Antibody Fv design against molybdopterin synthase

The target is the molybdopterin synthase catalytic subunit from Alphaproteobacteria.

Target sequence: MIRVSVQPAAIDVAAEFDLHDAGGHGASASFVGRVRGEDGLTELFLEHHPAMTEAGLAALAHGASDRWKLSALTLIHRVGAMAPGETIVLVLASSPHRAEALAACEFMIDRLKTDVMLWKRETFGDGRVQWVEPREEDQRRAERWS

Starting Fv, numbered sequentially along each chain: VH: QVQLQESGPGLVKPSETLSLTCTVSGFSLSGGFYHWVRQAPGKGLEWLGVINFLGNAIYNTPFTSRLTISVDTSKNQFSLKLSSVTAADTAVYYCARSKNNALEHWGQGTLVTVSS VL: EIVLTQSPDFQSVTPKEKVTITCRASQSVYNLFHWYQQKPDQSPKLLIKHATELASGIPSRFSGSGSGTDFTLTINSLEAEDAATYYCQQRYSLKSTFGQGTKLEIK

Predicted starting complex, target first:
Amino acid sequence: MIRVSVQPAAIDVAAEFDLHDAGGHGASASFVGRVRGEDGLTELFLEHHPAMTEAGLAALAHGASDRWKLSALTLIHRVGAMAPGETIVLVLASSPHRAEALAACEFMIDRLKTDVMLWKRETFGDGRVQWVEPREEDQRRAERWS
Amino acid sequence: QVQLQESGPGLVKPSETLSLTCTVSGFSLSGGFYHWVRQAPGKGLEWLGVINFLGNAIYNTPFTSRLTISVDTSKNQFSLKLSSVTAADTAVYYCARSKNNALEHWGQGTLVTVSS
Amino acid sequence: EIVLTQSPDFQSVTPKEKVTITCRASQSVYNLFHWYQQKPDQSPKLLIKHATELASGIPSRFSGSGSGTDFTLTINSLEAEDAATYYCQQRYSLKSTFGQGTKLEIK
């Protein structure tokens, strides 16, 4: 089972775990990314190219499932406006082998920032607004998965 | 000192592809956003698109079918290709870099004329 | 698309006068708003960033004000070298836009 979603709506993490567990076998690994509440941030906004972002997430998910022979994979990513503490992204990977579930989960986290077309805008309590620039570290982490 | 320099043919025939390169010197392309802006003779500034060093690009809506912006980090360059040009694409083309949102660094501009 | 409308399109001015140029955005752009100066046959140059912050090397006679949808560029004592075309720009949207420009000429 491969489940991929790009959505403005909040991620129901408990419901996604239940759905994933019904379709998955063996060991599971998960990652939950949340909006940070530090430095006065009041909003994170994610802009996307709907067709390209969905295609990029789907390609990433199918690549990971094939590479590690996963029994189930869930990749849910939000777009639009989010407040501090809200879940941005949920990755769930299941495999008969623990090492493959963990590797697939880490691979997807590292590749999301470089392989998927998303643009982040931050709004702060003091009225500042800025578009987040990509970092070289993000590229280096993605490149280790040649 | 950041410098941007446009290069490419100054004359392009109608229906062909306009191709320009911007060479950045003084630092690497990592960090910041890289823009193409044009200005038709006697007209205002028209924003064409932006790309980051990872190759993620956003194009102005009228150009989405004809415009490609690309980046080559090994050469410290980013490029513009505009297909199916007409006389309306005659303009001075500027490359620019933004850091912290504003376009702080601009190239000298290069005139591209679309004519038989 | 966020439309920026400048006023006036053109102004003939006398040295040492105070000059104001306005720019109205069709929706809020917060502080992601900038002013540029372009002299004939030159590249645009950043004057004011984030609505109010003077760019490096710009004379203190230039100032910017406003937020949201209504922005003003002020030249407190015009000098002859300030004859140029002035553009506002928003970068709140990834698809940036410029105003149509305001040309200042010396009488």

The structures and binding outcomes here are all predictions, with no experimental measurements behind them.

Candidate 1. Per the model, heavy Asn100Lys probably impairs recognition of the target severely. The original CDR-H3 asparagine only grazes target Glu133. Lysine might seem a natural partner for that acid, but the variant cannot be placed reliably on the target, so contacts do not explain the loss.

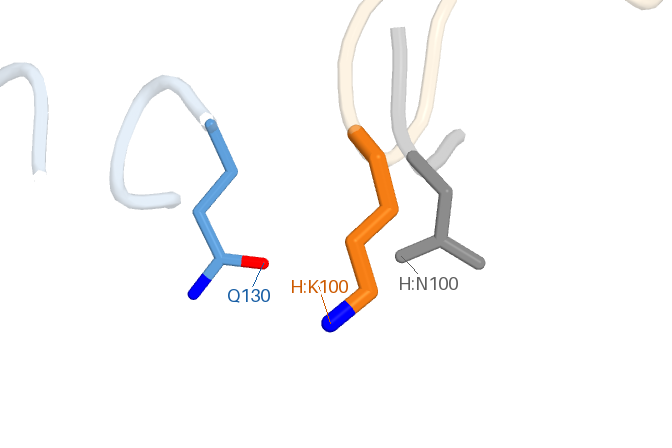
Heavy Asn100Lys near target Gln130, with the old side chain gray, the new one orange and the target blue. In every panel, a dashed line is a polar contact in that particular model; the text goes by what most predictions agree on, which may be fewer bonds.

Candidate 2. Judged against the running best, still the starting design, heavy Leu54Tyr/heavy Ile58Lys/light Tyr92Val has a far looser predicted hold. Originally, heavy Leu54 rests against target Thr114 and Pro134, and heavy Ile58 against target Trp119. Light Tyr92 hydrogen-bonds to target Arg121 and Trp131 and lies against Arg121 and Val129. Valine lacks its reach and hydroxyl, but with three mutations and no dependable complex, blame cannot be assigned.

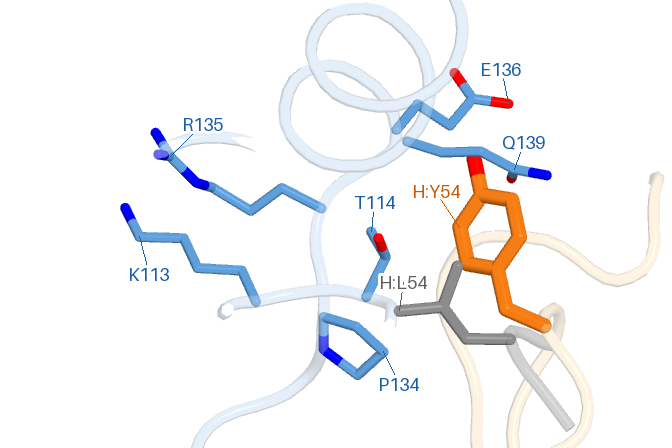
Heavy Leu54Tyr, overlaid on the earlier pose, with target Lys113, Thr114, Pro134 and Gln139.

Candidate 3. Once heavy Ser30Arg/Asn100Lys is introduced, the predicted interaction weakens sharply. Heavy Ser30, in CDR-H1, hydrogen-bonds to target Glu136. Arginine could in principle pair with that acid, yet it fails to rescue heavy Lys100, and no clear binding mode emerges.

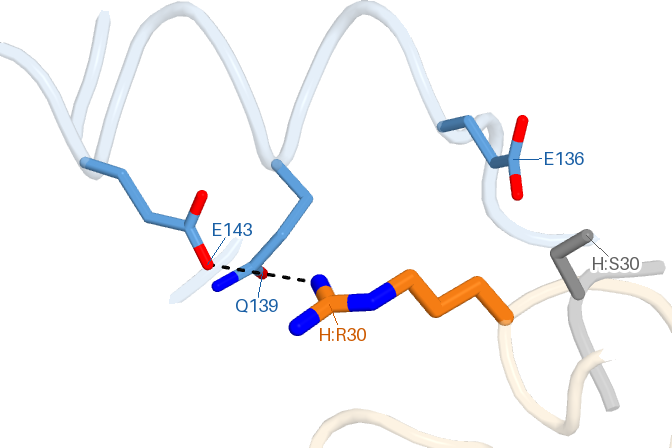
Heavy Ser30Arg with target Glu136, Gln139 and Glu143.

Candidate 4. The heavy Leu54Phe/heavy Lys99Glu/light Leu94Pro variant looks, in the model, like a worse binder than the running best. Heavy Lys99 had formed a salt bridge with target Glu133, and light Leu94 had nestled against target Glu47, Trp119 and Trp131. Repulsion between acids or a proline-distorted CDR-L3 could be responsible, as could the bulkier ring near target Thr114 and Pro134. The variant's placement is too uncertain to tell.

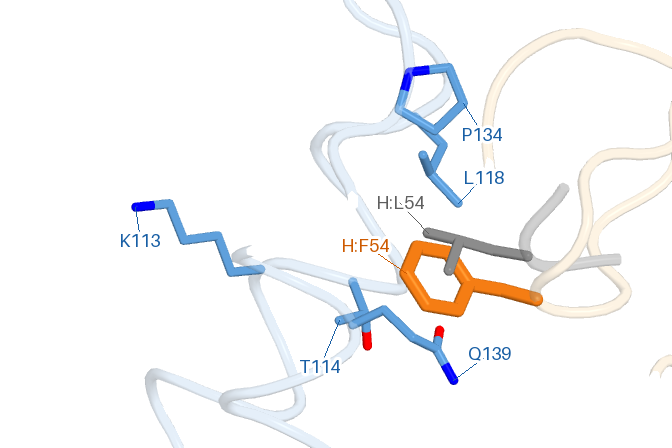
Heavy Leu54Phe with target Lys113, Thr114, Leu118 and Pro134.

Candidate 5. Per the model, heavy Ser30Arg/Asn52Lys/Asn100Lys probably enhances recognition, and it becomes the running best. In CDR-H2, heavy Asn52 touched only target Pro134; the longer lysine also lies along target Trp119 and hydrogen-bonds to the Leu118 backbone. Heavy Arg30 trades the hydrogen bond to target Glu136 for a salt bridge with Glu143, while contacting Glu136 and Gln139. The backbone of heavy Lys100 now bonds to target Glu133, as that of heavy Gly32 lets go. Only heavy Asn52Lys separates this from candidate 3, so it earns credit for the rescue, plausibly by anchoring its loop to the target's strand.

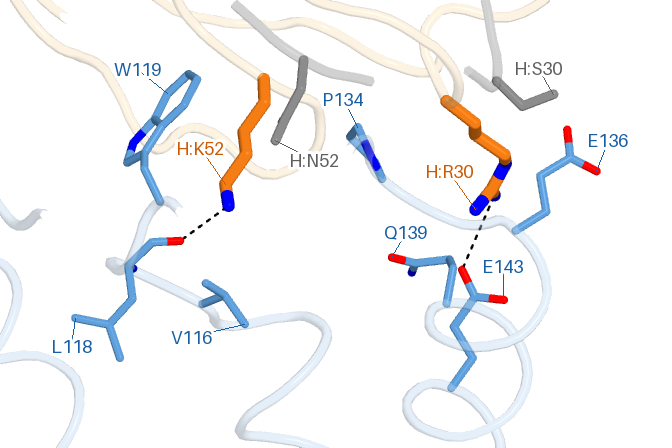
Heavy Asn52Lys/Ser30Arg with target Leu118, Trp119, Pro134, Glu136 and Glu143.

Candidate 6. Judged against the new running best, the heavy Phe33Tyr/Phe53Glu variant's modelled hold is looser. Heavy Tyr33 stays against target Trp119 and Pro134 and adds a hydrogen bond to the Val132 backbone, but loses Glu133. Heavy Glu53 scarcely reaches target Gln139, where the phenylalanine had rested. Heavy Lys52 also loses target Pro134, and heavy Lys99 its salt bridge. An acid may be unwelcome beside this acidic stretch of the target, though neither mutation is isolated.

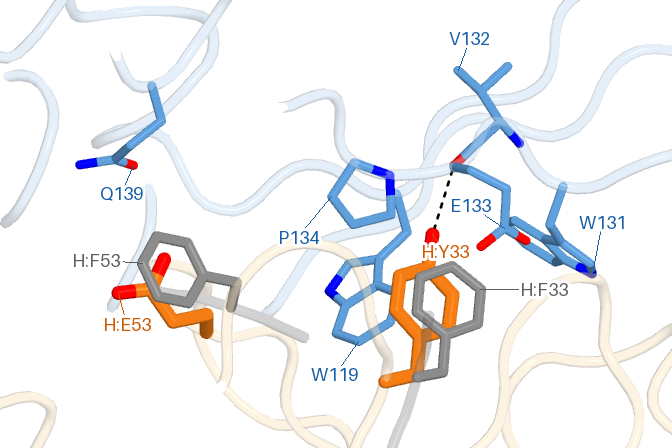
Heavy Phe33Tyr/Phe53Glu with target Trp119, Val132, Glu133, Pro134 and Gln139.

Candidate 7. Once heavy Lys99His is introduced, the computed interaction persists essentially unaltered, and the mutation is not kept. The shorter, mostly neutral histidine gives up the salt bridge to target Glu133 and only brushes that residue. This suggests the bridge contributes little, as is common for exposed charge pairs.

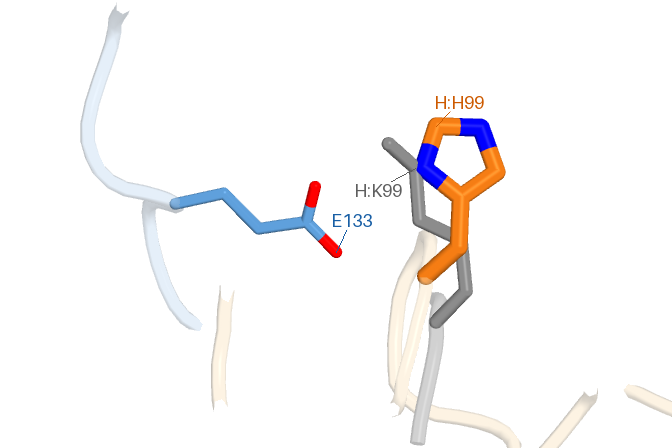
Heavy Lys99His with target Glu133.

Candidate 8. The heavy Leu54Asp/light Leu94Val variant is predicted to be a worse binder than the running best. Light Val94 retains the leucine's partners, target Glu47, Trp119 and Trp131, whereas heavy Asp54 leaves target Thr114 and finds no lasting replacement. Heavy Arg30 also slips off target Glu136. Gains elsewhere, including hydrogen bonds from heavy Asn56 to target Leu118 and Trp119, do not compensate. The short, charged aspartate is the likelier culprit.

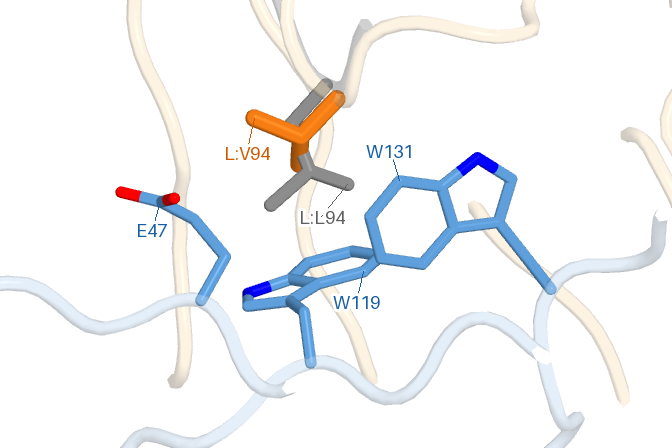
Light Leu94Val with target Glu47, Trp119 and Trp131.

Candidate 9. Per the model, heavy Arg30Thr/Lys52Asn probably impairs recognition greatly. It removes the side chains that reached target Glu143 and the Leu118 backbone, and no trustworthy complex results. As in candidates 1 and 3, heavy Lys100 is present without heavy Lys52, which seems an unfavorable combination.

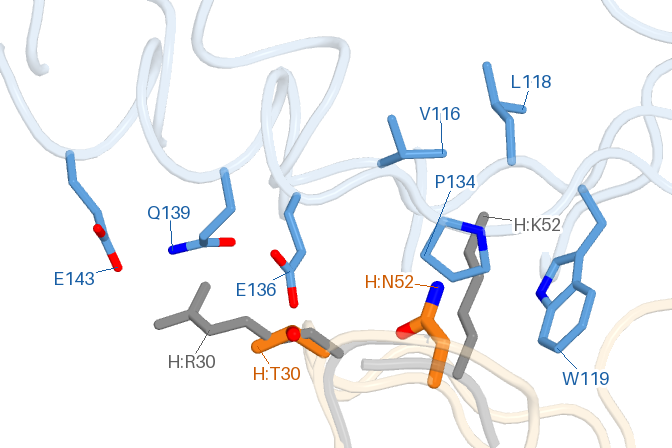
Heavy Arg30Thr/Lys52Asn, overlaid on the earlier pose, with target Leu118, Trp119, Glu136 and Glu143.

Candidate 10. Judged against the running best, the light Asn31Ile variant's predicted hold is far looser. This CDR-L1 asparagine hydrogen-bonds to the backbone of target Val129, on a strand. Isoleucine's side chain cannot do so, and the Fv no longer finds a definite position. The mutation stands alone, so the loss belongs to it, probably because a hydrophobic group now faces a backbone that needs a polar partner.

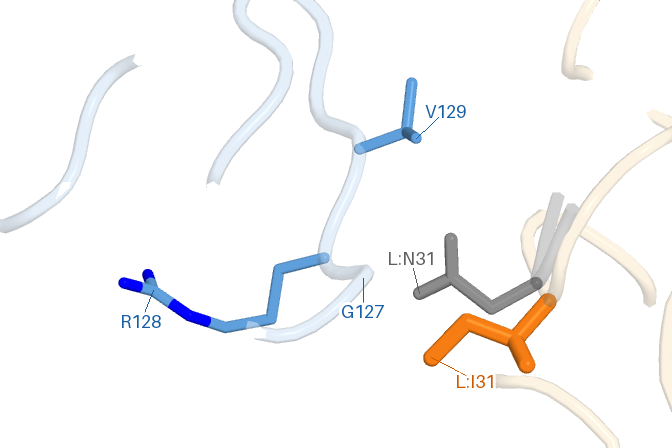
Light Asn31Ile with target Gly127, Arg128 and Val129.

Candidate 11. Once heavy Phe33Tyr/Ile51Leu is introduced, the modelled interaction weakens drastically, leaving no reliable arrangement to inspect. Heavy Phe33 had sat among target Trp119, Glu133 and Pro134, while heavy Ile51 hardly met Trp119. The hydroxyl may crowd a snug site, or the leucine may reshape CDR-H2. Heavy Tyr33 also features in candidate 6, but neither case tests it alone.

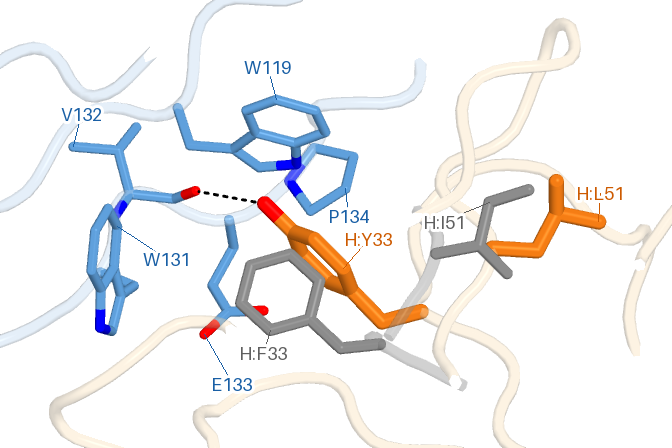
Heavy Phe33Tyr/Ile51Leu with target Trp119, Trp131, Glu133 and Pro134.

Candidate 12. The heavy Lys52Asn/Lys100Ser variant looks, by prediction, like a much worse binder than the running best. Heavy Lys52 had bonded to the target Leu118 backbone, and the backbone of heavy Lys100 to target Glu133; the replacements yield no convincing fit. Serine could still supply a backbone bond, so suspicion falls mainly on losing heavy Lys52.

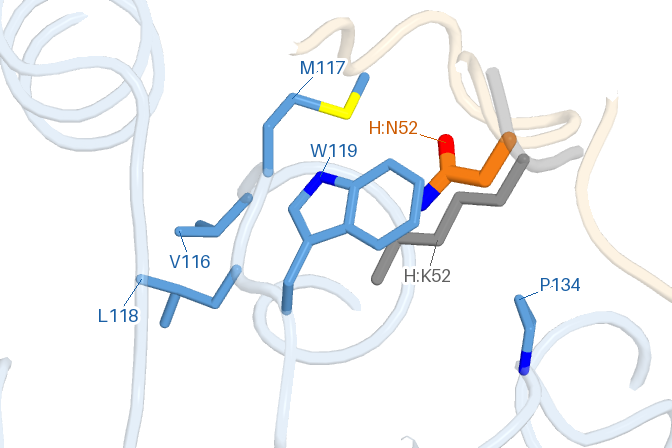
Heavy Lys52Asn with target Met117, Leu118, Trp119 and Pro134.

Candidate 13. Per the model, heavy Gly32Glu/Leu54Tyr probably leaves recognition about as it was, and the running best stands. Heavy Tyr54 keeps the leucine's contact with target Thr114, adds Pro134 and hydrogen-bonds to the Lys113 backbone. Heavy Glu32, like the glycine, only skims target Pro134. Heavy Phe53 gains that proline, while heavy Lys99 loses target Glu133. The mutations could each be neutral or could cancel.

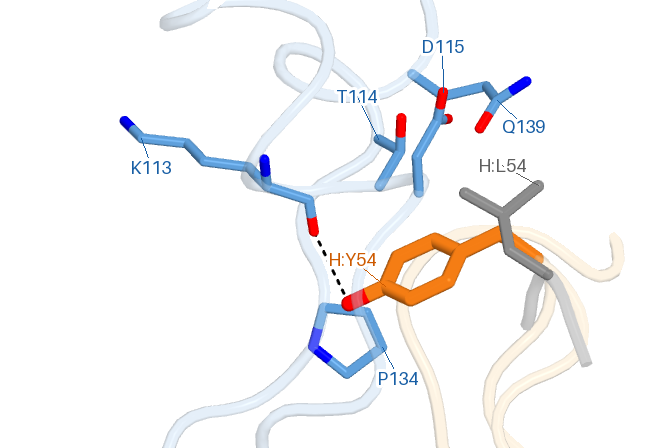
Heavy Leu54Tyr with target Lys113, Thr114 and Pro134.

Candidate 14. Judged against the running best, heavy Lys52Met/light Asn31Ile/light Tyr92Gln has a far looser computed hold. The original side chains hydrogen-bond to target Leu118, Val129 and Arg121 respectively, and without them the binding geometry is unresolved. Light Asn31Ile is damaging enough alone, so little can be inferred about the other two.

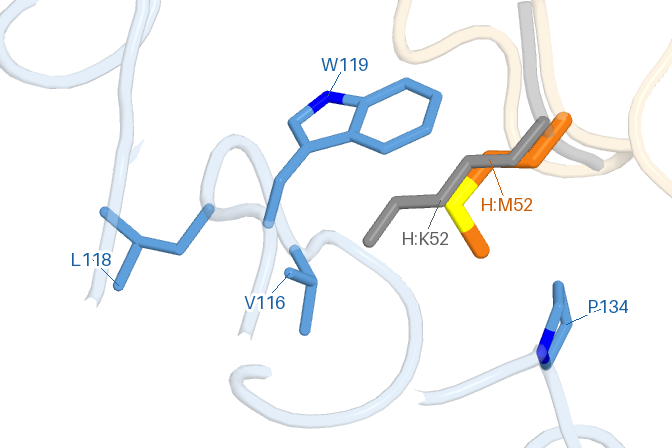
Heavy Lys52Met, overlaid on the earlier pose, with target Leu118, Trp119 and Pro134.

Candidate 15. Once heavy Leu54Tyr is introduced alone, the predicted interaction strengthens, giving a new running best. Leucine met only target Thr114; tyrosine spans Thr114, Pro134 and Gln139 and hydrogen-bonds to the Lys113 backbone. A broad ring with a polar tip appears to suit this site between helical segments. Neighboring heavy Phe53 gains target Pro134, Arg135 and Glu136, although heavy Arg30 and Lys99 lose their salt bridges. By comparison, heavy Gly32Glu seems to have offset the benefit in candidate 13, perhaps by bringing an acid near the target's acids.

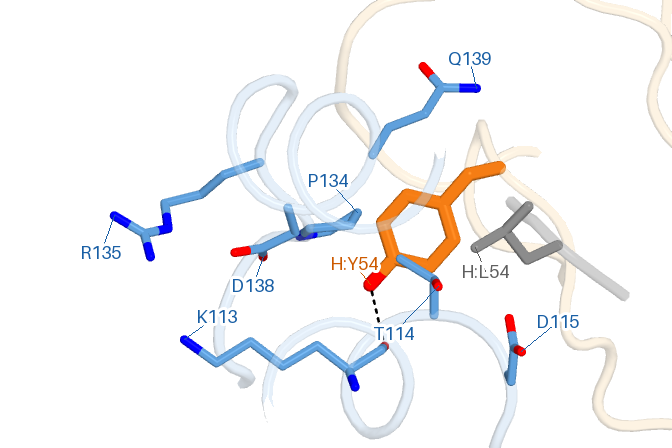
Heavy Leu54Tyr with target Lys113, Thr114, Pro134, Arg135 and Gln139.

Candidate 16. The heavy Lys52Met/Phe53Tyr variant looks like a far worse binder than the running best in the model. Methionine roughly matches lysine's shape but cannot donate its hydrogen bond to the target Leu118 backbone. The added hydroxyl might also disturb heavy Phe53's fit against target Pro134, Arg135, Glu136 and Gln139. No credible complex is available to separate these explanations.

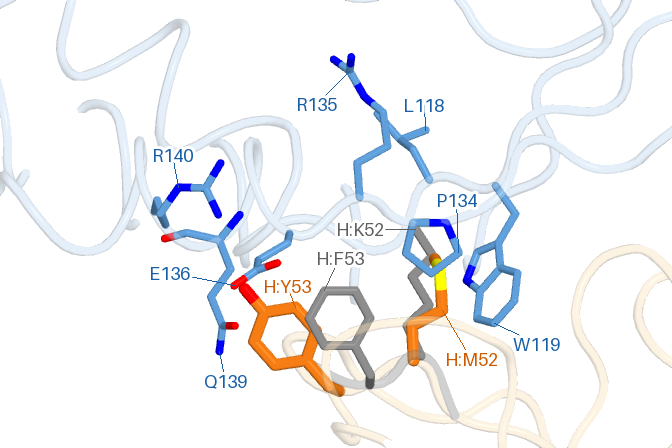
Heavy Lys52Met/Phe53Tyr, overlaid on the earlier pose, with target Leu118, Trp119, Pro134, Glu136 and Gln139.

Candidate 17. Per the model, heavy Ile58Lys/light Arg91Ser probably enhances recognition, and both mutations are kept. Heavy Lys58 exchanges isoleucine's contact with target Trp119 for a salt bridge with Glu47. Light Ser91 preserves the hydrogen bond to target Trp131, which comes from the CDR-L3 backbone and needs no arginine. Heavy Gly32 gains a backbone bond with target Pro134, heavy Phe33 reaches target Val132, and heavy Tyr54 settles against target Lys113. The new charge pair is a plausible cause, but neither mutation is tested alone.

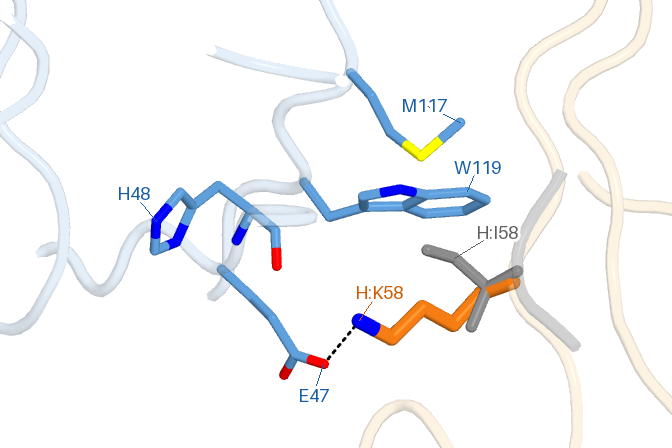
Heavy Ile58Lys with target Glu47, His48, Met117 and Trp119.

Candidate 17 is the best design overall, carrying heavy Ser30Arg/Asn52Lys/Leu54Tyr/Ile58Lys/Asn100Lys and light Arg91Ser. It is predicted to bind far better than the starting design, with moderate confidence in its interface.

Final sequence: VH: QVQLQESGPGLVKPSETLSLTCTVSGFSLRGGFYHWVRQAPGKGLEWLGVIKFYGNAKYNTPFTSRLTISVDTSKNQFSLKLSSVTAADTAVYYCARSKKNALEHWGQGTLVTVSS VL: EIVLTQSPDFQSVTPKEKVTITCRASQSVYNLFHWYQQKPDQSPKLLIKHATELASGIPSRFSGSGSGTDFTLTINSLEAEDAATYYCQQSYSLKSTFGQGTKLEIK

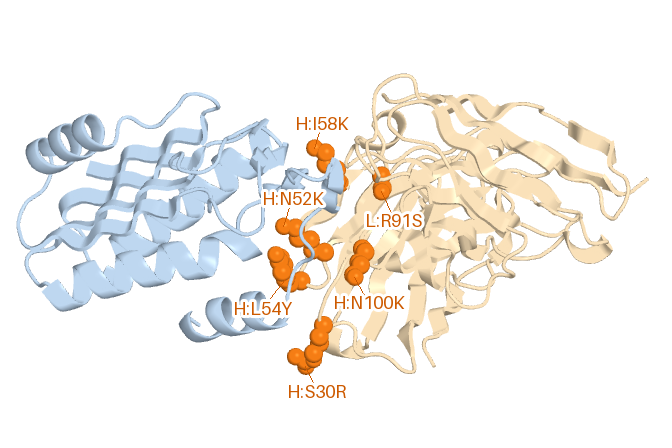
The final complex, with the target pale blue, the binder pale orange and side chains that differ from the start as orange spheres.

The predictions favor a binder that covers target Trp119, Trp131 and Pro134 while hydrogen-bonding to the backbone nearby. The clearest preferences are lysine at heavy 52, long enough to reach target Leu118; tyrosine at heavy 54, linking target Lys113 and Pro134; and polar asparagine at light 31, facing target Val129.

Less directly, they favor phenylalanines at heavy 33 and 53 around target Pro134, tyrosine at light 92 against target Arg121, and an aliphatic side chain at light 94 beside the target's two tryptophans. Basic residues fit near the target's acids: in the final model, heavy Lys58 pairs with target Glu47 and heavy Arg30 with target Glu136. Charge alone is a poor guide, however, since heavy Lys99's salt bridge appears dispensable and heavy Lys100 fares well only alongside heavy Lys52.

The predictions argue against isoleucine at light 31, against replacing heavy Lys52, and against glutamate at heavy 32. On weaker evidence from combined mutations, they also disfavor acids at heavy 53 and 54 and an added hydroxyl at heavy 33.